# Tuning a minibinder against methylglyoxal synthase

The target is methylglyoxal synthase from Gammaproteobacteria.

Target sequence: MEFISQPIPATKRVALVAHDNRKGALIEWCSRHRELLQRHRLVGTGTTGSKIEAATGLQVEKLLSGPMGGDQQLGARICQGEVDLLIFFWDPFEPMPHDPDVKALLRIAAVWNIPVACNGASADMMVQSVLMEREFEREVPDYQGYLAGR

Starting binder: GPVPLEFLTEEEQIFDLALMWILFYENVKAYEKGDLARQERILAEFADKFGEENPIYQKALGFYKEAKAAAQ

This is the structural model for those sequences.
């Protein structure tokens, strides 16, 4: 697979997703970082996005709910270079049936080489990086080249 | 037509998933614009590549059926 360089802009497009039992932790985290987050563009699945808006006043673009296809929309945005950071508080204690969905989204994020935080500690370190407010380069698959050659 | 999973490398599986999600997203955008013809082309490609029994295809088909019903 060929890789190409793509910029992550100084103003980040931040995806905010949480499983039900993790939504409270994500909302509290967003509240603690509200000043920083308002300088960036936020997107979330419908229920998560709405709850964050209600609790914090942040503007959050709302994708479909998970059952309607919000995870698929998010994954597509990652593949198209429309998401710069993924904060995904998935529930490690919930029964196995949703593990393939978590695995798939995390694999896509890893391949498209965006920073991912799955808990408060990782998210705290992420937003304290000097890169949070700076443009920087990342390597991504040349996916259009892959499709053309297939 | 769909290729059985055992014939795909891990790389091919990831990129097929990416295409599947992109087609779903394009279908939702076409739904929002009321572009039935584009939805039909997207669904035909999805079905050809991944099959009609795919759960993501079925979600996309649902949006198309709603749009078609609303246009009548």
């Amino acid at each position: 697979m060929e890789f190409i360089s793509q910029p992550i802009p100084a103003t980040k497009r931040v995806a905010l997703v949480a499983h039900d039992n993790r939504k409270g932790a994500l909302i509290e985290w967003c509240s603690r970082h509200r000043e920083l987050l308002q300088r960036h563009r936020l997107v979330g699945t419908g229920t998560t996005g709405s709850k964050i808006e209600a609790a914090t006043g942040l503007q959050v673009e709302k994708l479909l709910s998970g059952p309607m296809g919000g995870d698929q929309q998010l994954g597509a945005r990652i593949c198209q270079g429309e998401v710069d950071l993924l904060i995904f508080f998935w529930d490690p204690f919930e029964p196995m049936p949703h593990d393939p969905d978590v695995k798939a989204l995390l694999r896509i994020a890893a391949v498209w080489n965006i920073p991912v935080a799955c808990n408060g500690a990782s998210a705290d370190m992420m937003v304290q990086s000097v890169l949070m407010e700076r443009e920087f380069e990342r390597e991504v698959p040349d996916y259009q080249g892959y499709l053309a050659g297939r | 037509g769909p290729v059985p999973l055992e014939f795909l490398t891990e790389e091919e599986q990831i990129f097929d998933l990416a295409l599947m999600w992109i087609l779903f997203y394009e279908n939702v955008k076409a739904y929002e614009k009321g572009d039935l013809a584009r939805q039909e082309r997207i669904l035909a490609e999805f079905a050809d590549k991944f099959g009609e029994e795919n759960p993501i295809y079925q979600k996309a088909l649902g949006f198309y059926k709603e749009a078609k019903a609303a246009a009548q």

All structures and binding effects here are computed, not measured.

## 1. I14D/F24S

On the binder's first helix, I14 touches target R107 and V111, while F24 meets L64, G69 and Q72. Relative to the starting design, our incumbent, predicted binding deteriorates sharply.

D14 forms a salt bridge with R107 but leaves V111, and S24 touches only target M68. The new charge pair probably cannot repay the loss of two hydrophobic side chains.

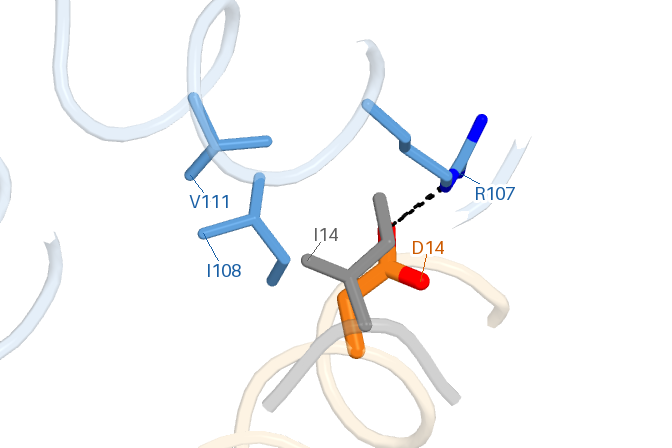
I14D beside target R107, I108 and V111, with the old side chain gray, the new one orange and target residues blue. In every panel, a dashed line is a polar contact in that particular model; only those that persist from model to model count as bonds in the text.

## 2. F15N

Binder F15 nestles among target M1, V111, W112, P141, Y143 and Y146. With F15N in place, the binder is expected to bind far worse.

No reliable bound structure emerges. A small polar amide is probably a poor match for this largely hydrophobic pocket.

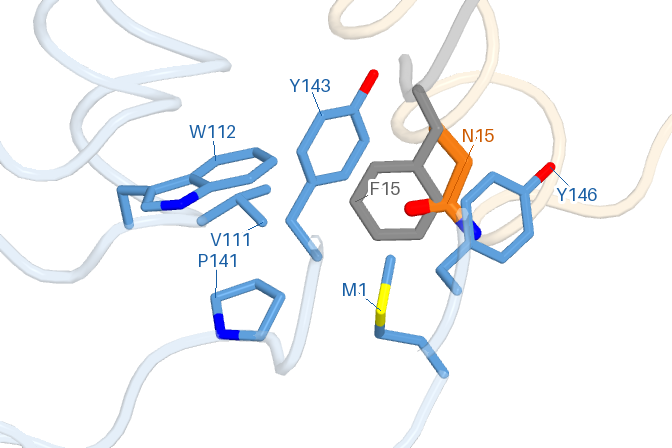
F15N amid target M1, V111, W112, P141, Y143 and Y146.

## 3. W21L/Y25L

Binder W21 spans target Q72, G75, A76, A104, L105 and I108. Y25 lies against target Q73, A76 and R77, hydrogen bonding to R77 and E82. The pair seems neutral for predicted binding, so the incumbent stays.

The leucines give up A104, L105, R77 and E82, while binder K59 gains a hydrogen bond to Q72. Both aromatic side chains appear dispensable.

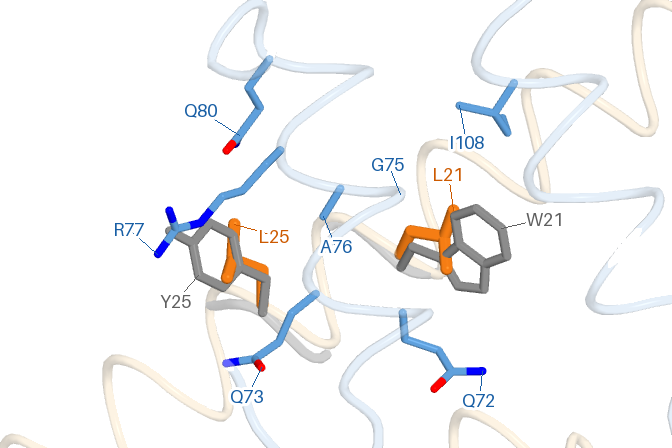
W21L/Y25L near target Q72, Q73, A76 and R77.

## 4. I56P

I56, on the binder's third helix, contacts target Q72. Modelled binding is essentially unchanged, and the substitution is not kept.

Proline only grazes Q72, while binder D16 and L19 gain contacts with target Y146 and L147. Proline often disturbs helices, so its tolerance suggests that little depends on this side chain.

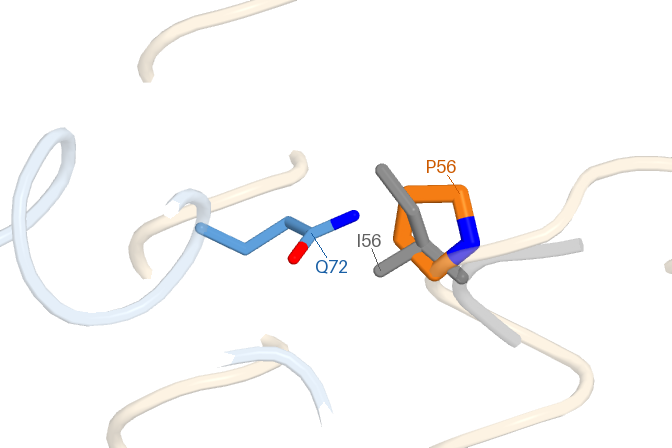
I56P beside target Q72.

## 5. E11I/F24Y

Binder E11 rests against target M1, and F24 against L64, G69 and Q72. With both replaced, the binder is predicted to bind much more weakly.

I11 shifts to target V111. Y24 hydrogen bonds to the backbone of target M68 but loses L64. That may be a poor trade, though either substitution could be responsible.

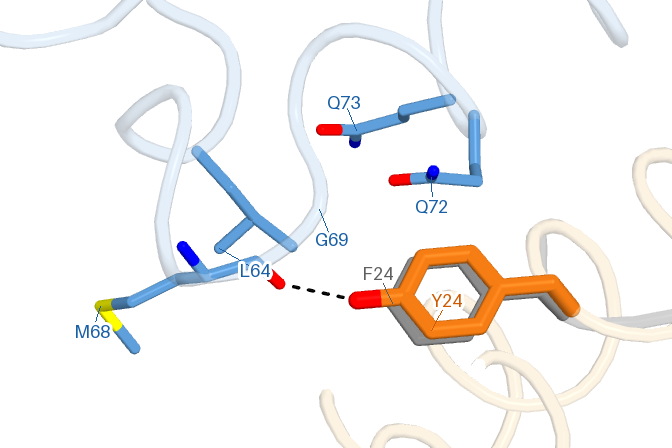
F24Y near target L64, M68, G69 and Q72.

## 6. E12I/F24W

Binder E12 only brushes target Y146, whereas F24 sits against the patch around L64. This pair seems to hurt computed binding badly.

The binder cannot be placed with confidence. Tryptophan may be too bulky here, but its effect is entangled with the lost charge at position 12.

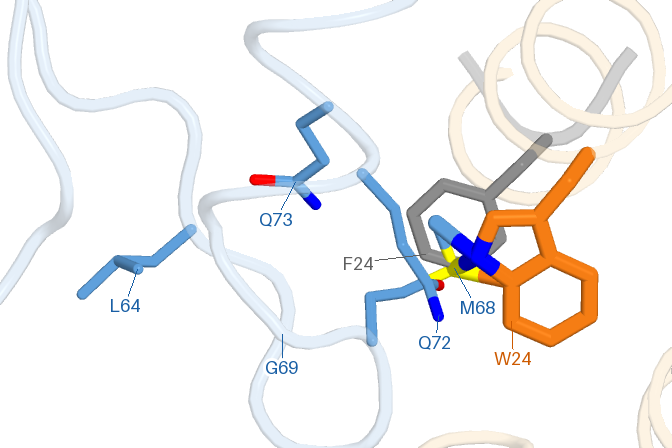
F24W near target L64, M68, G69 and Q72.

## 7. E11R/I56Q

Binder E11 and I56 touch target M1 and Q72, respectively. Against the incumbent, predicted binding falls steeply.

Both new residues keep those partners. Binder E26 gains a hydrogen bond to target Q80, and binder F63 loses target L64. These contacts do not readily explain the drop, although the charge reversal is a suspect.

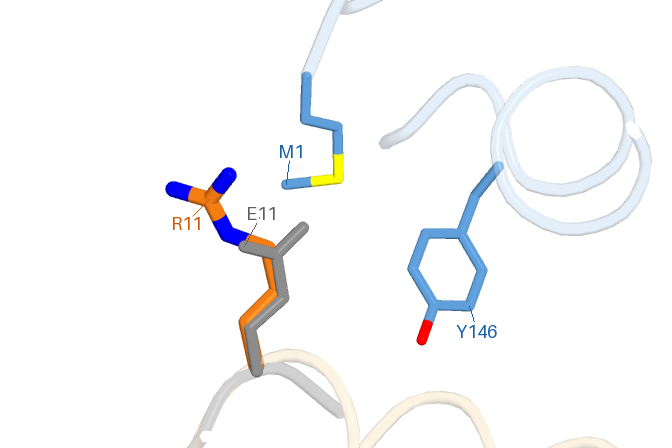
E11R beside target M1 and Y146.

## 8. E10Y/F24I

Binder E10 forms a salt bridge with target R107, and F24 covers L64, G69 and Q72. With E10Y/F24I, expected binding is far weaker.

The modelled complex is too uncertain to read. Removing the charge, swapping a flat ring for a branched side chain, or both could be to blame.

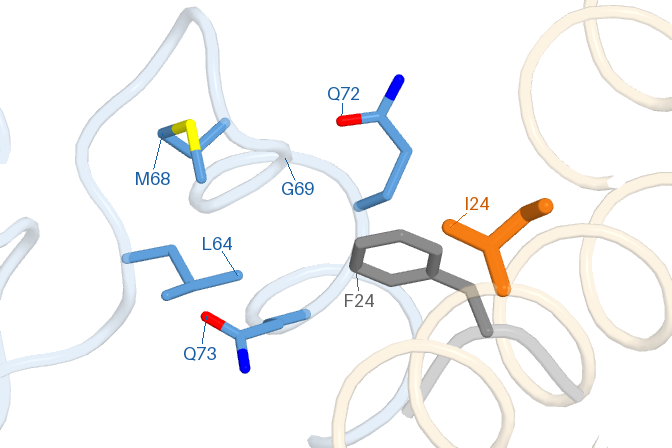
F24I near target L64, G69 and Q72.

## 9. L17S

Binder L17 leans on target A104 and I108. L17S seems to hurt predicted binding.

Serine makes no lasting contact with the target. It is probably too short and polar to cover this hydrophobic spot.

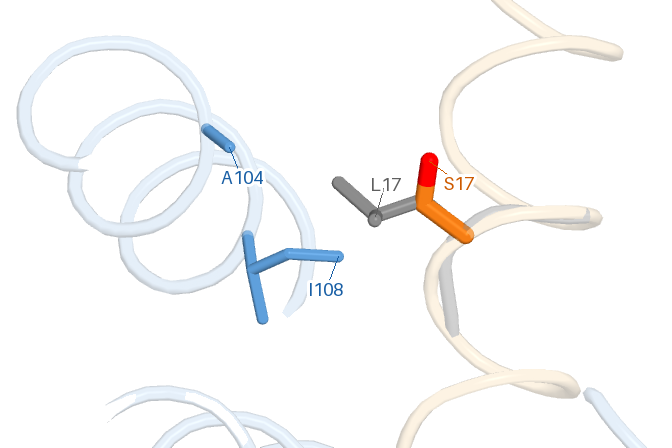
L17S opposite target A104 and I108.

## 10. F15M/L19Q

Binder F15 fills the pocket around target W112, and both it and L19 make backbone hydrogen bonds to target Y143. Predicted binding improves, and this variant becomes the incumbent.

M15 retains target M1, W112, Y143 and Y146, while Q19 skims Y143 and L147. Both hydrogen bonds disappear. Flexible methionine may supply the hydrophobic bulk that asparagine lacks, but the credit belongs to the pair.

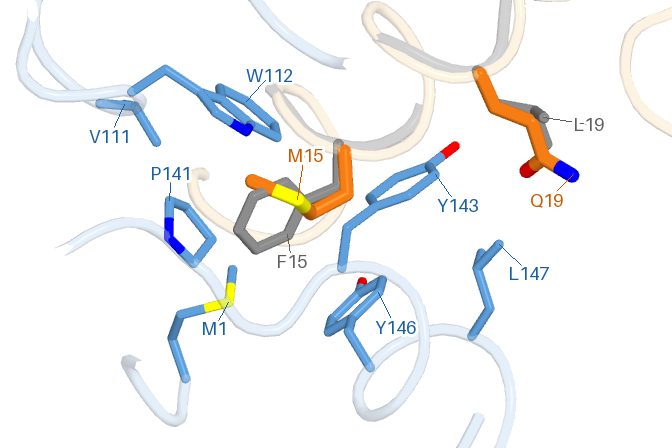
F15M/L19Q among target M1, W112, Y143, Y146 and L147.

## 11. I22R/F24L

Binder I22 contacts target A76, Q80 and Y143, while F24 meets L64, G69 and Q72. With these substitutions, the binder is modelled to bind far worse.

R22 keeps only Y143, L24 touches only target M68, and binder V28 loses L64. Poorer packing at both sites is a likely cause.

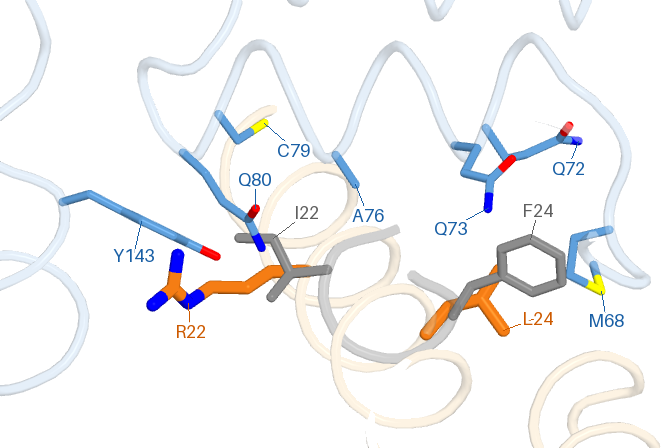
I22R/F24L near target M68, A76, Q80 and Y143.

## 12. L8I/F24Y

L8, in a binder loop, scarcely reaches target R150, and F24 adjoins target L64. The combination appears very damaging to predicted binding.

I8 has no stable target partner, and Y24 again trades L64 for a hydrogen bond to the M68 backbone. Since L8I is conservative and peripheral, tyrosine is the likelier culprit.

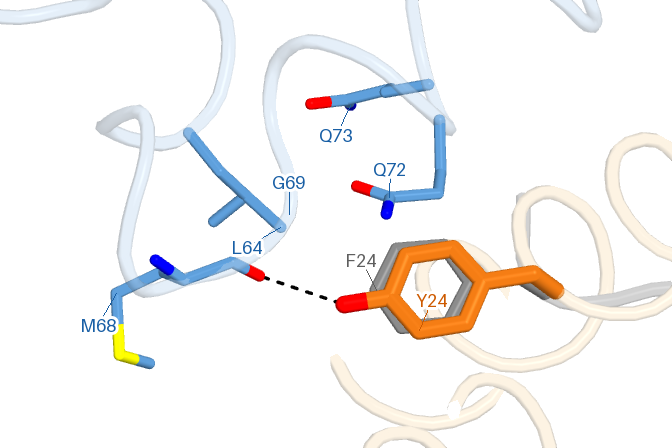
F24Y beside target L64, M68 and Q72.

## 13. Q19Y/W21Q

Binder Q19 lightly touches target Y143 and L147, while W21 bridges the target helices bearing A76 and I108. Computed binding stays about level, and the incumbent holds.

Y19 settles against L147 and makes a backbone hydrogen bond to Y143. Q21 keeps only target Q72, G75 and A76, and binder K59 hydrogen bonds to Q72. Tryptophan's longer reach again looks unnecessary.

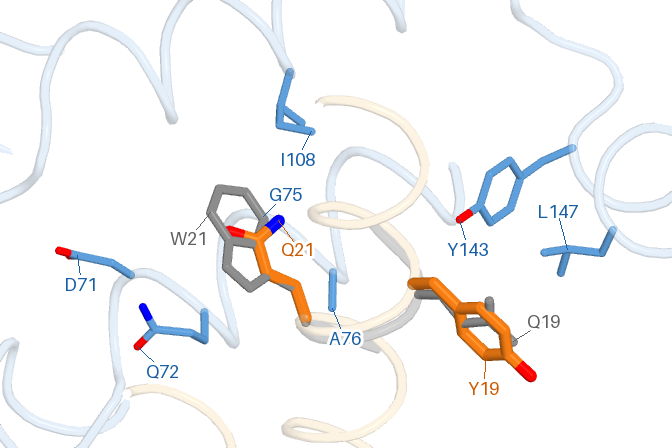
Q19Y/W21Q near target Q72, A76, Y143 and L147.

## 14. D16N/Q19H

Binder D16 forms a salt bridge with target R150, and Q19 skims Y143 and L147. With D16N/Q19H, the binder is expected to bind about as well, and neither change is kept.

N16 loses the bridge, and H19 only brushes Y143. This charge pair probably contributes little.

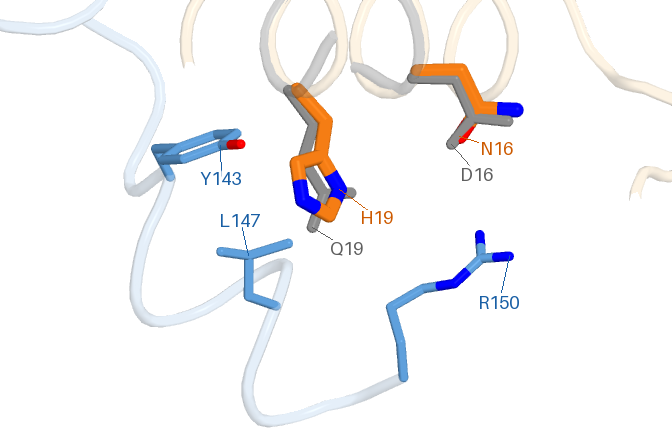
D16N/Q19H beside target Y143, L147 and R150.

## 15. E12Q

Binder E12 has marginal contact with target Y146 and R150. E12Q seems neutral in the prediction, leaving the incumbent in place.

Q12 still grazes Y146, suggesting that the charge matters little in this design.

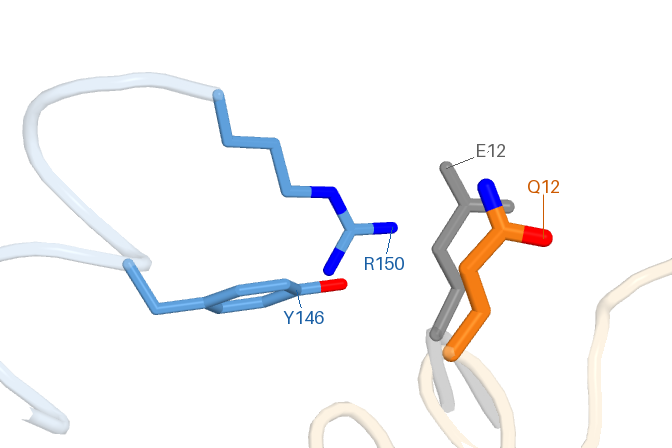
E12Q near target Y146 and R150.

## 16. W21N

Binder W21 touches target Q72, G75 and A76, and reaches across to A104, L105 and I108. Relative to the incumbent, predicted binding improves, so W21N joins F15M/L19Q.

N21 keeps only the first group, and binder K59 hydrogen bonds to Q72. That bond also appears in the neutral variants containing L21 or Q21, so contacts alone do not explain the gain. A short amide may simply fit better beside Q72.

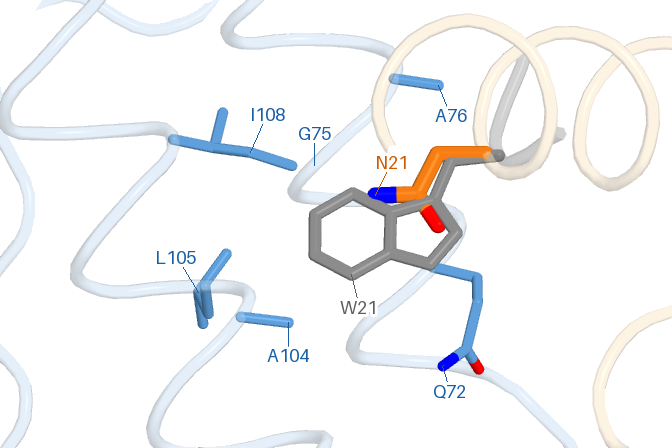
W21N among target Q72, G75, A76, A104, L105 and I108.

## 17. I14Q/F24L

Binder I14 meets target R107 and V111, and F24 now touches Q73 as well as L64, G69 and Q72. With both substituted, the binder is predicted to bind far worse.

No dependable binding arrangement is found. As with I14D/F24S, weakening two hydrophobic contacts together may be too costly.

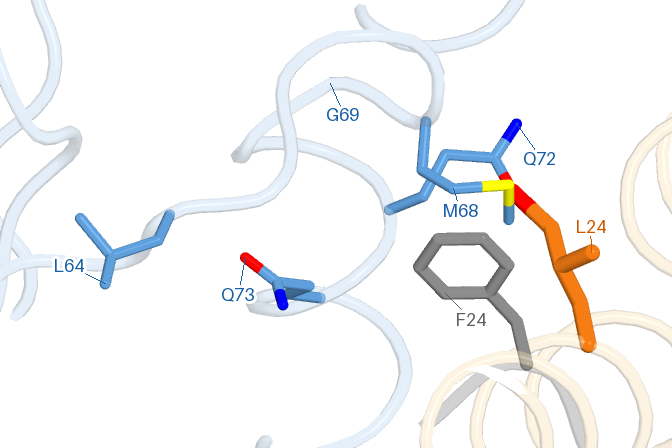
F24L near target L64, G69, Q72 and Q73.

## 18. E11G/F24Y

Binder E11 touches target M1 and hydrogen bonds to its backbone, while F24 occupies the L64 patch. The pair seems to hurt modelled binding.

G11 lets go of M1. Y24 again bonds to the target M68 backbone, and both it and binder F63 lose L64. Either site could account for the decline.

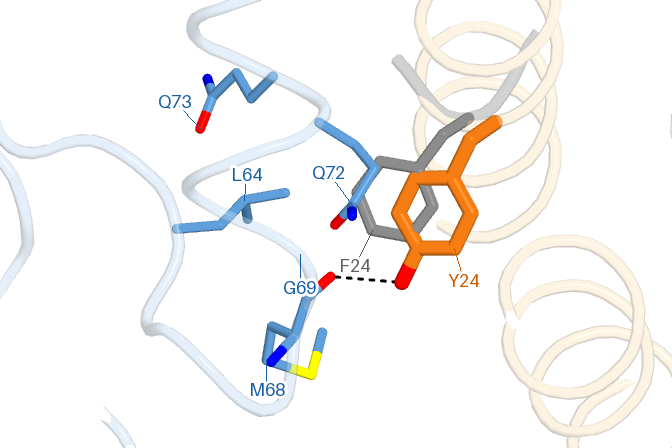
F24Y beside target L64, M68 and Q73.

## 19. D16E/Y25N

Binder D16 pairs with target R150, while Y25 lies along Q73, A76 and R77, hydrogen bonding to R77. Predicted binding improves on the incumbent, and both substitutions are kept.

E16 has no persistent target contact, but binder E12 takes over the R150 salt bridge. N25 stays against Q73 and A76 and hydrogen bonds to Q73. Either rearrangement may supply the benefit.

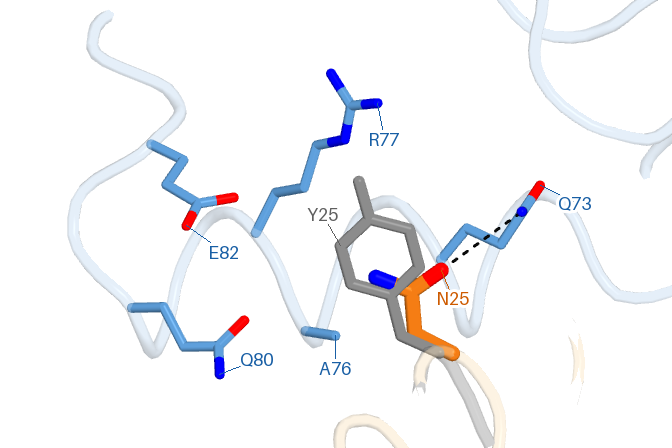
Y25N near target Q73, A76, R77 and E82.

## What this target wants

The best design carries F15M/D16E/L19Q/W21N/Y25N. It is predicted to bind far better than the start, with a confidently modelled interface.

Final binder: GPVPLEFLTEEEQIMELAQMNILFNENVKAYEKGDLARQERILAEFADKFGEENPIYQKALGFYKEAKAAAQ

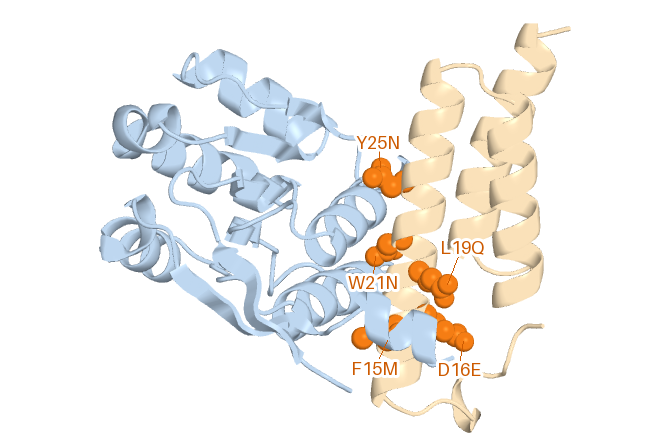
The final complex, with the target pale blue, the binder pale orange and side chains that differ from the start as orange spheres.

The binder's first helix carries most of the interface, and the predictions favor hydrophobic anchors along it: I14 against target V111, M15 in the W112 pocket, L17 against A104 and I108, I22 by A76, and F24 against L64. Small polar replacements at 15 or 17 are harmful on their own. Every variant replacing F24 also fares worse, though each carries a second substitution, and the evidence for I14 and I22 is tied to those same variants.

Facing target Q72 and Q73, the predictions favor asparagine over large aromatics at binder position 21 and, together with D16E, at 25. Positions 12, 16 and 19 tolerate some change. E10 and E11 look worth keeping for their contacts with target R107 and M1, although neither is tested alone. Above all, the predictions argue against trading a hydrophobic anchor for a new hydrogen bond or salt bridge.